Researcher: The target is bacterial V-type ATP synthase subunit F, with this sequence: MSNKIAFIGDRSTILPFSALGAKVYPIKKDEDLRGFKPSEFVVVFVTEEVRAEKKDFFDRLGEKIVIIPSLKGKKTSQLERVDAAIRRATGRTE

The starting minibinder is: MSEKEARRAKDQVLLFMLVRTALIERGIKVDADTIRFAKNAIKDLEATGSPSLKKIIRKLKSFLKFLKEEARK

The two are predicted to dock like this:
């Protein structure tokens, strides 16, 4: 995974991706995002909670932002979203 | 592995698959480390012996086939 990919969110959700070469920005509730420069990245994954907390900042980044679920929270649509994304990538209808 | 640990492992694998699918949709190259991760995740989930994981294991195996095809490009 290249250093052109960033993850922003709670430590337990994003930290494993640093082992695969992504830049990770662990952030606690109400913590300021420091040292993050959006121009350095082609895609930025941000947890739903952090995106909601800093909505204006992330919405200005447009297509660069991908919203991901936090592993701390369980959402009923999370499995369905993963299934749909896999189907789109693999071309399968099921 | 405890049932709680199996559920957490499943959730982490699902997150990883979501991320990799988003990268593929954007044309970002999928590398050999992704294939290795998927193979190891399947082994770990099968080792739990949990029948509730059969569906996700099947989906992971299908995704692994897709990753192997992409890697041949």
């Amino acid at each position: 995974m290249s250093n052109k990919i960033a993850f922003i969110g709670d430590r337990s959700t994003i930290l494993p991706f640093s082992a695969l070469g992504a830049k990770v920005y662990p952030i606690k509730k109400d913590e300021d995002l420091r040292g993050f420069k959006p121009s350095e990245f082609v895609v930025v994954f941000v947890t739903e909670e952090v995106r909601a907390e800093k909505k204006d900042f992330f919405d200005r980044l447009g297509e660069k932002i991908v919203i991901i679920p936090s592993l701390k929270g369980k959402k009923t649509s999370q499995l369905e979203r993963v299934d749909a994304a896999i189907r789109r990538a693999t071309g399968r209808t099921e | 592995m405890s049932e709680k640990e199996a559920r957490r492992a499943k959730d982490q694998v699902l997150l990883f698959m979501l991320v990799r699918t988003a990268l593929i949709e954007r044309g970002i190259k999928v590398d050999a480390d992704t294939i290795r991760f998927a193979k190891n995740a399947i082994k770990d989930l099968e080792a739990t012996g949990s029948p509730s994981l059969k569906k996700i294991i099947r989906k992971l195996k299908s995704f692994l086939k897709f990753l192997k095809e992409e890697a041949r490009k």

Modeller: All structures and binding effects discussed here are predicted by computation, not measured in a laboratory.

Researcher: What does p.Leu23Arg do in the binder's first helix?

Modeller: Predicted affinity falls sharply. Leu23 rests against the target's Ile5 and Phe45, and with arginine the binder cannot be placed reliably. These hydrophobic strand residues probably offer nothing to compensate for burying a charge. The starting design remains the template.

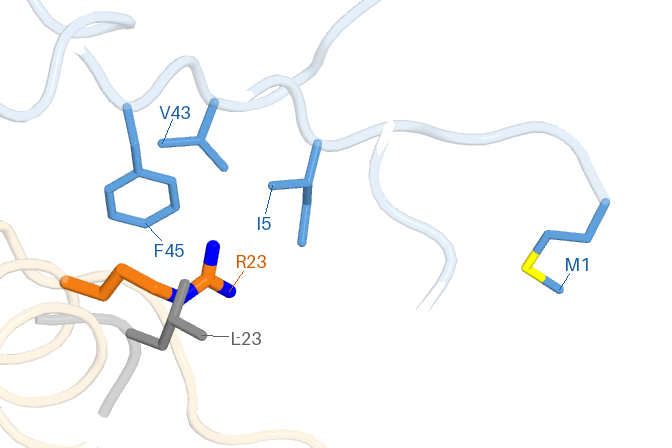
Binder replacement p.Leu23Arg near target Met1, Ile5, Val43 and Phe45, with the old side chain gray, the new one orange and target residues blue. Each close-up shows one of several predicted models, with close polar atoms joined by dashes; the text follows the consensus of the predictions, so the two can differ.

Researcher: And p.Phe66Ile, in the third helix?

Modeller: Predicted affinity holds about level, so the template stays. Phe66 lies against target Ala89 and Thr90, whereas the smaller isoleucine finds no lasting partner. Binder Lys59 also loses its salt bridge to target Asp83, while binder Thr34 reaches target Met1. The ring's contacts appear dispensable.

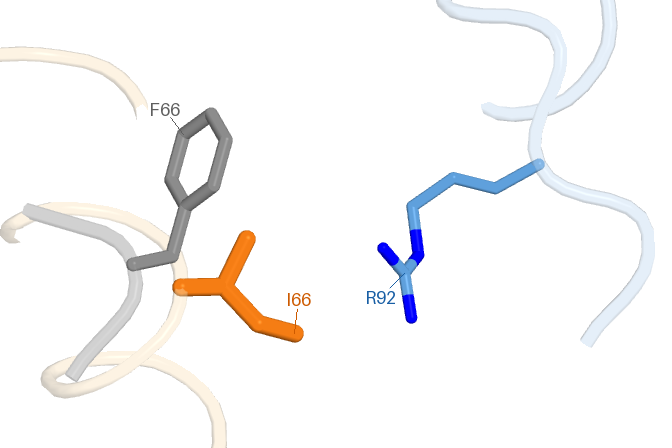
Binder p.Phe66Ile with target Arg92, the old binder laid onto the new pose.

Researcher: How does p.Ala22Ile fare in the first helix?

Modeller: There is little change in predicted affinity, and it is not kept. Isoleucine retains alanine's contact with target Phe45 and extends to Val66, but binder Arg26 leaves target Val43. Gain and loss may cancel.

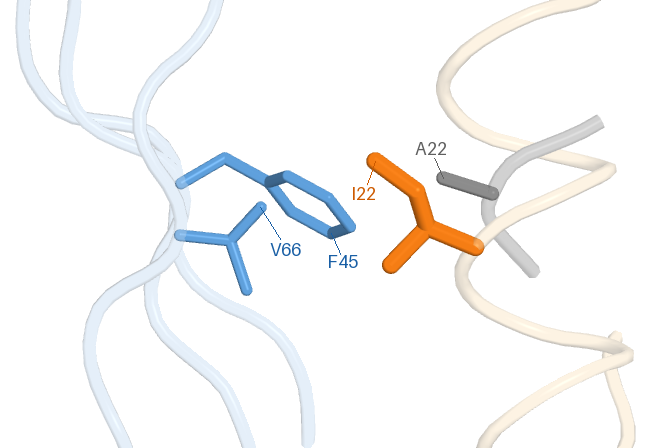
Binder p.Ala22Ile beside target Phe45 and Val66.

Researcher: What about p.Leu15Lys/p.Asp33Val, in the first and second helices?

Modeller: Predicted affinity rises greatly, and this variant becomes the template. Asp33 has no consistent partner, but valine meets target Leu20, a natural hydrophobic pairing. Lys15 keeps leucine's contacts with target Ile68 and Leu71 while trading Phe17 and Pro69 for Thr13. The binder repositions, with its Gln12 now hydrogen-bonding to the target's Thr13 backbone and its Met17 leaving target Ile86. This variant alone cannot show which replacement helps.

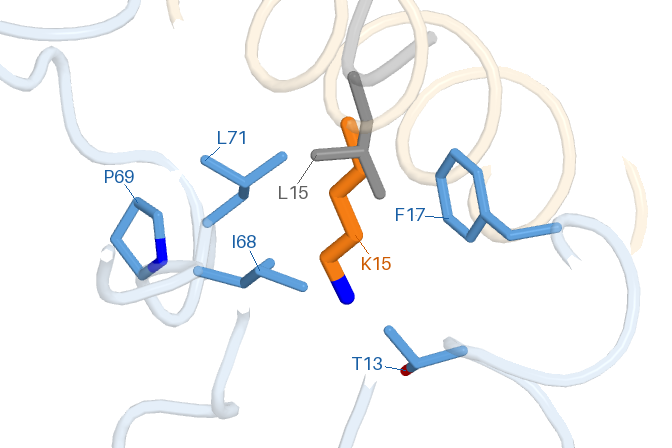
Binder p.Leu15Lys among target Thr13, Phe17, Ile68, Pro69 and Leu71.

Researcher: What happens with p.Leu23Arg/p.Glu25Leu, both in the first helix?

Modeller: Predicted affinity falls steeply, so neither is carried forward. In the template, Leu23 nestles among target Met1, Ile5, Val43 and Phe45, and Glu25 forms a salt bridge with target Arg81. The variant has no dependable binding arrangement. Arg23 alone caused a similar drop earlier and could explain this one, leaving the cost of losing the salt bridge unknown.

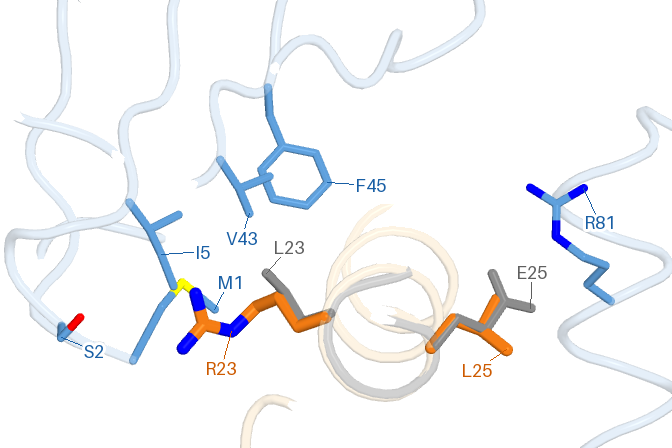
Binder p.Leu23Arg/p.Glu25Leu laid onto the earlier design's pose, with target Met1, Ser2, Ile5, Val43, Phe45 and Arg81.

Researcher: And p.Lys15Leu, restoring the original residue?

Modeller: Predicted affinity rises, giving a new template. Leucine gives up target Thr13 and recovers Phe17, still touching Ile68 and Leu71, a pocket that plausibly prefers an uncharged side chain. The binder moves again, losing its Gln12 hydrogen bond but returning its Met17 and Phe66 to target Ile86 and Thr90. Only Val33 now differs from the start, so the earlier gain can be credited to p.Asp33Val.

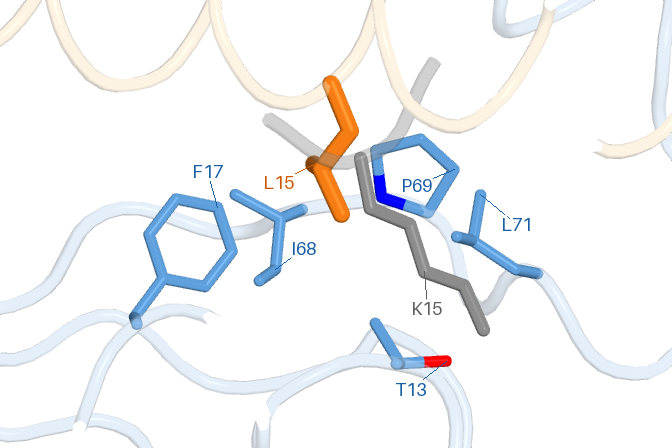
Binder p.Lys15Leu among target Thr13, Phe17, Ile68, Pro69 and Leu71.

Researcher: What does p.Arg20Gln do in the first helix?

Modeller: It brings a rise in predicted affinity and joins the template. Arginine and glutamine both merely graze target Met1, so direct contacts do not explain it. Elsewhere, binder Arg8 reaches target Leu71, and binder Thr34 hydrogen-bonds to the target's Met1 backbone. A shorter, neutral side chain may let the binder settle more closely.

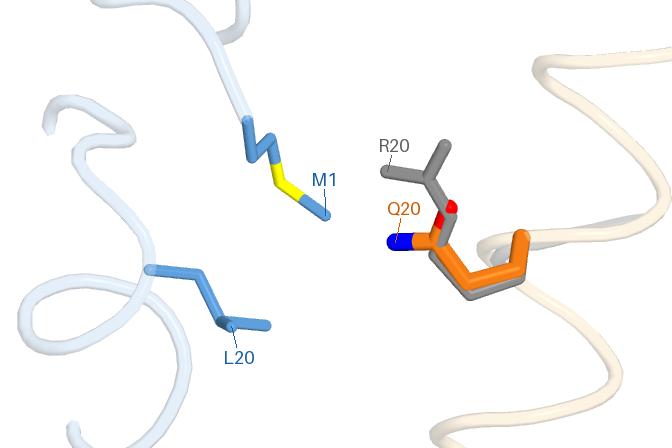
Binder p.Arg20Gln near target Met1 and Leu20.

Researcher: And its neighbour, p.Val19Glu?

Modeller: The fall in predicted affinity is large, and the template keeps valine. Glutamate touches the same target residues, Phe7, Phe17 and Phe45, but a carboxylate among aromatic rings probably sheds water without finding a polar partner. The newly gained contacts of binder Arg8 and Thr34 also disappear, and binder Leu23 parts from target Met1.

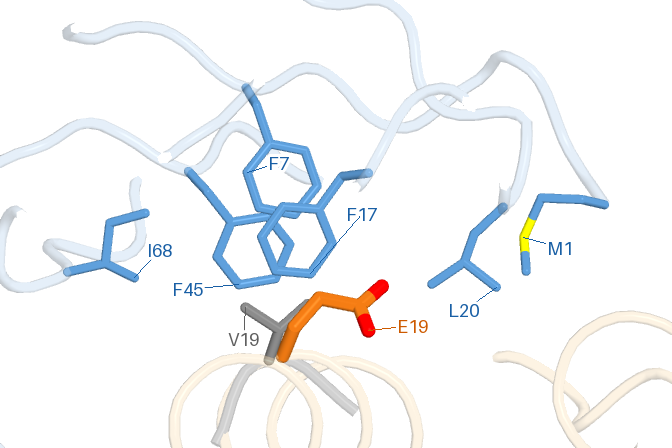
Binder p.Val19Glu with target Met1, Phe7, Phe17, Leu20, Phe45 and Ile68.

Researcher: How about the charge reversal p.Arg58Glu, in the third helix?

Modeller: Predicted affinity is essentially unchanged, as is the template. Arg58 only brushes target Glu94, and glutamate has no persistent contact. Binder Thr34 loses its hydrogen bond, with no evident cost. Position 58 seems too peripheral for its charge to matter much.

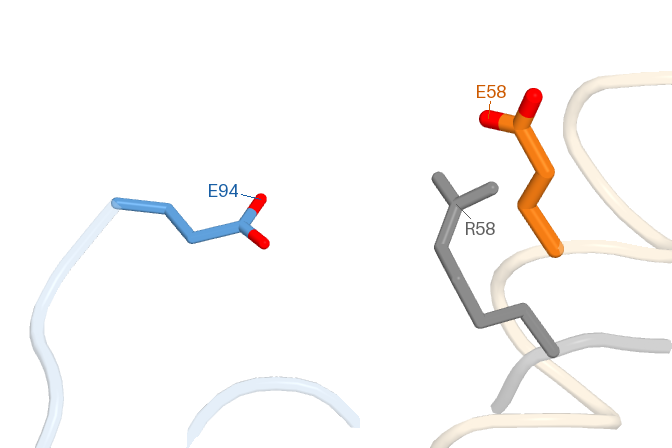
Binder p.Arg58Glu near target Glu94.

Researcher: What comes of p.Phe37Tyr/p.Phe66His, in the second and third helices?

Modeller: The pair leaves predicted affinity about where it was and is not adopted. Tyr37 meets target Leu20 and His66 meets target Thr90, just as the phenylalanines do. More polar rings seem acceptable at these sites, at least together.

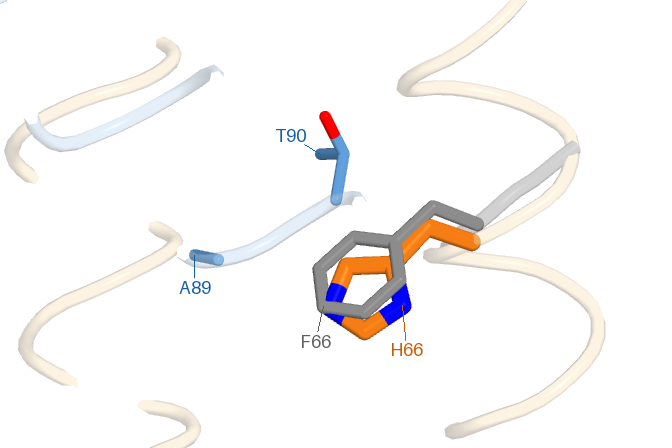
Binder p.Phe66His beside target Ala89 and Thr90.

Researcher: And p.Phe16Ile, in the first helix?

Modeller: Predicted affinity falls, so Phe16 stays. Its ring leans on target Leu20, whereas isoleucine contacts Phe17 instead. Binder residues 14, 17 and 18 gain contacts with target Gln78, Val82 and Arg81, respectively, but binder Arg8 loses target Ser12 and Leu71, and binder Asp11 loses target Leu79. The broad ring may seat this helix better than a branched side chain can.

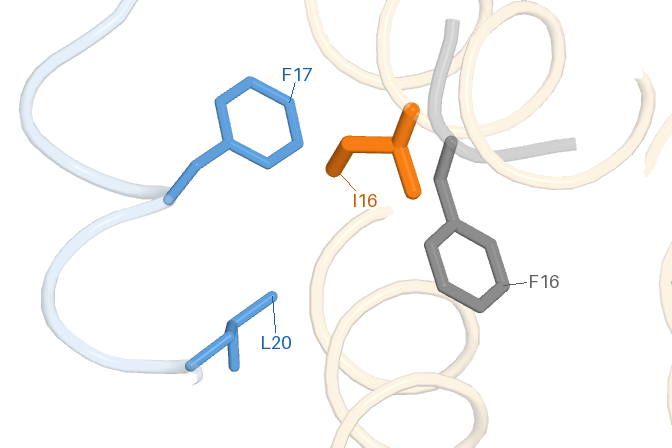
Binder p.Phe16Ile with target Phe17 and Leu20.

Researcher: What does p.Asp11Asn do, earlier in that helix?

Modeller: Predicted affinity hardly moves, and the template is retained. Asparagine keeps aspartate's contact with target Leu79 and adds Thr76, while binder Lys59 no longer sits close to the like-charged target Arg87. Both changes look helpful, yet neither yields a clear gain. The charge at position 11 appears unimportant.

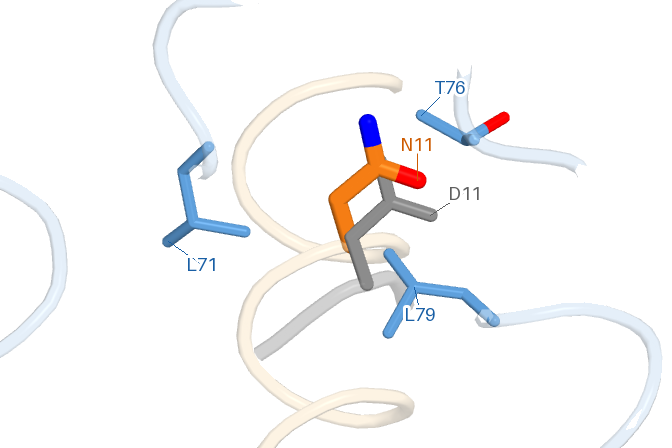
Binder p.Asp11Asn near target Leu71, Thr76 and Leu79.

Researcher: And p.Arg8Val, near the start of the helix?

Modeller: Predicted affinity stays similar, and valine is not taken up. Arg8 hydrogen-bonds to the target's Ser12 backbone and lies against its Leu71, while the short valine holds neither contact. Binder Thr34's hydrogen bond goes too. These interactions probably contribute little, which cautions against crediting them with the gain from Gln20.

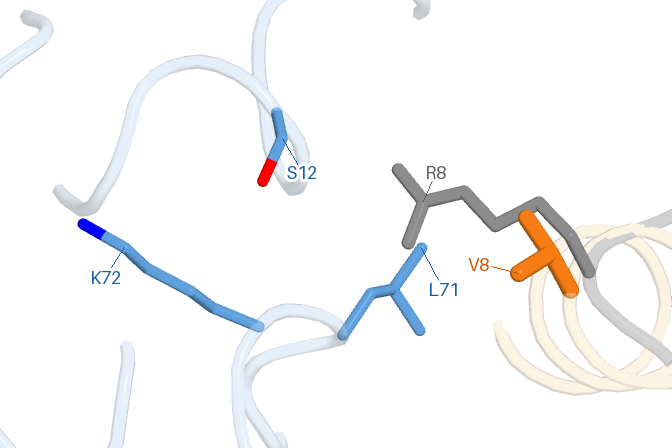
Binder p.Arg8Val near target Ser12, Leu71 and Lys72.

Researcher: How does p.Ala22Ile behave on the present template?

Modeller: Again predicted affinity is roughly level, and alanine stays. Isoleucine adds target Val66 to Phe45, and binder Gln12 gains target Leu71, but binder Arg26 loses Val66. On both templates, extra bulk here seems to displace Arg26 from a contact.

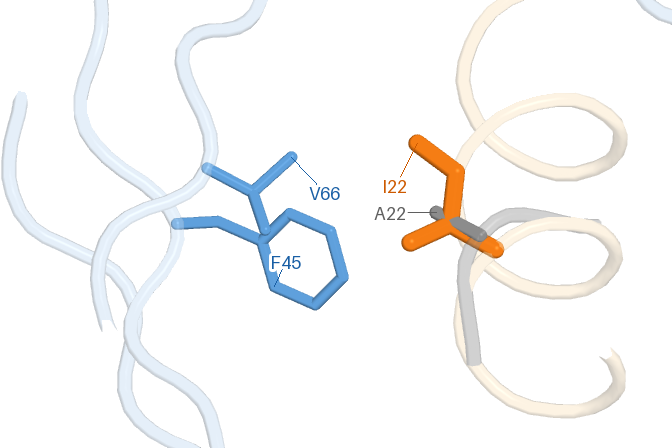
Binder p.Ala22Ile beside target Phe45 and Val66.

Researcher: What about p.Leu18Phe, one helical turn earlier?

Modeller: It makes no appreciable difference to predicted affinity, so the template stands. Leucine touches target Pro69 and Val82. Phenylalanine keeps Val82 and exchanges Pro69 for Ile68 and Ile86. There is apparently room for a ring, but no reward for it.

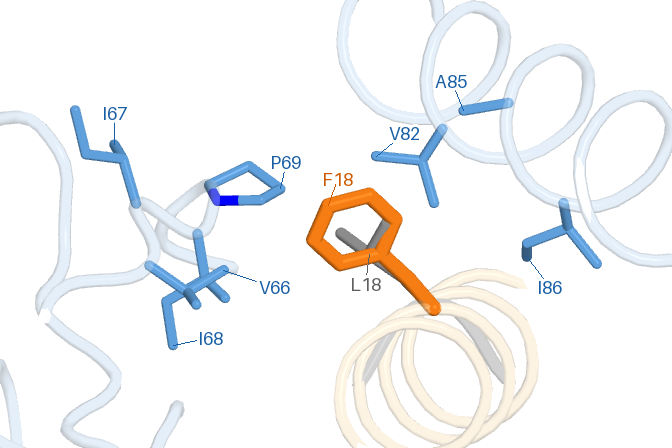
Binder p.Leu18Phe with target Val66, Ile67, Ile68, Pro69, Val82, Ala85 and Ile86.

Researcher: And p.Phe37Trp, in the second helix?

Modeller: Predicted affinity remains comparable, and Phe37 is kept. The larger ring still contacts only target Leu20, while binder Thr34 loses its hydrogen bond. Together with the tyrosine variant, this suggests that any of these aromatic residues can cover that leucine.

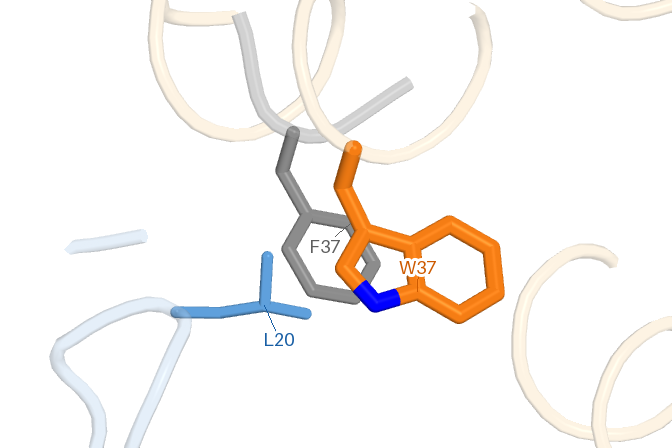
Binder p.Phe37Trp beside target Leu20.

Researcher: What does p.Arg8Phe do?

Modeller: Predicted affinity is about the same, leaving the template as it is. The ring preserves arginine's contact with target Leu71 but cannot donate the hydrogen bond to Ser12. As with valine, losing that bond seems to cost little.

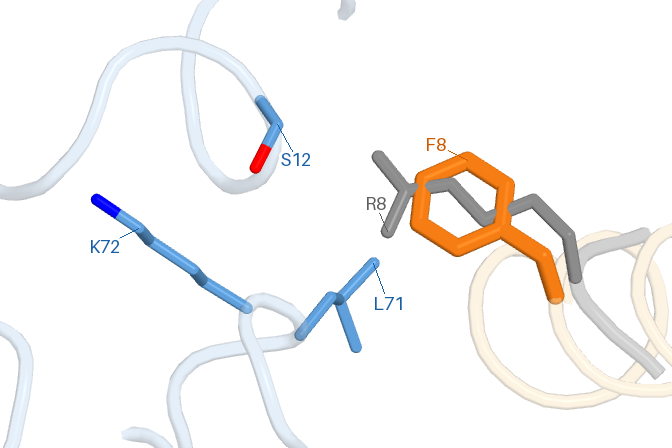
Binder p.Arg8Phe near target Ser12, Leu71 and Lys72.

Researcher: And p.Leu18Glu?

Modeller: No clear change appears in predicted affinity, and it is not carried forward. Leucine's contacts with target Pro69 and Val82 give way to glancing ones with Ile67 and Pro69. The binder readjusts, bringing its Leu15 onto target Pro69, its Asp11 off target Leu79 and its Lys59 away from target Arg87. Unlike Glu19, which stays among aromatic rings, Glu18 may avoid burial.

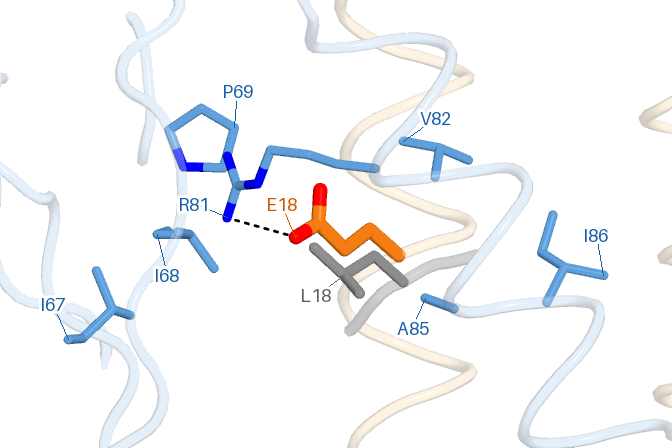
Binder p.Leu18Glu with target Ile67, Ile68, Pro69, Arg81, Val82, Ala85 and Ile86.

Researcher: Which design comes out best overall?

Modeller: The template carrying p.Arg20Gln/p.Asp33Val, with a confidently modelled interface and predicted affinity far above the start. Its sequence is: MSEKEARRAKDQVLLFMLVQTALIERGIKVDAVTIRFAKNAIKDLEATGSPSLKKIIRKLKSFLKFLKEEARK

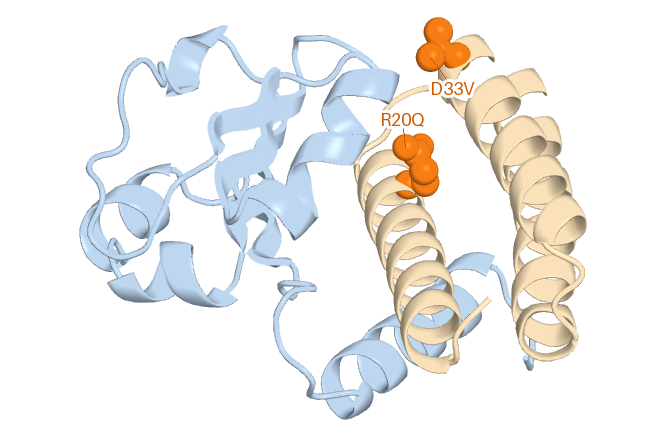
The whole final complex, with the target pale blue, the binder pale orange and side chains that differ from the start as orange spheres.

Researcher: What does this target want from a binder?

Modeller: The predictions favor a hydrophobic face on the binder's first helix: Leu15 against target Phe17, Ile68 and Leu71, Val19 among target Phe7, Phe17 and Phe45, and Leu23 against target Met1, Ile5, Val43 and Phe45. They also favor covering target Leu20, with phenylalanine over isoleucine at binder position 16 and valine over aspartate at 33, while several aromatics serve at 37. At binder position 20, neutral glutamine is preferred to arginine.

Binder positions 8, 11, 18, 22, 58 and 66 tolerate the replacements tried, and extra bulk or contacts there bring no clear predicted benefit. Binder Leu14, Met17, Lys59 and Phe63 meet the target's C-terminal helix, but their importance is untested. Above all, the predictions favor keeping charge out of the hydrophobic core, avoiding lysine at binder position 15 and especially glutamate at 19 and arginine at 23.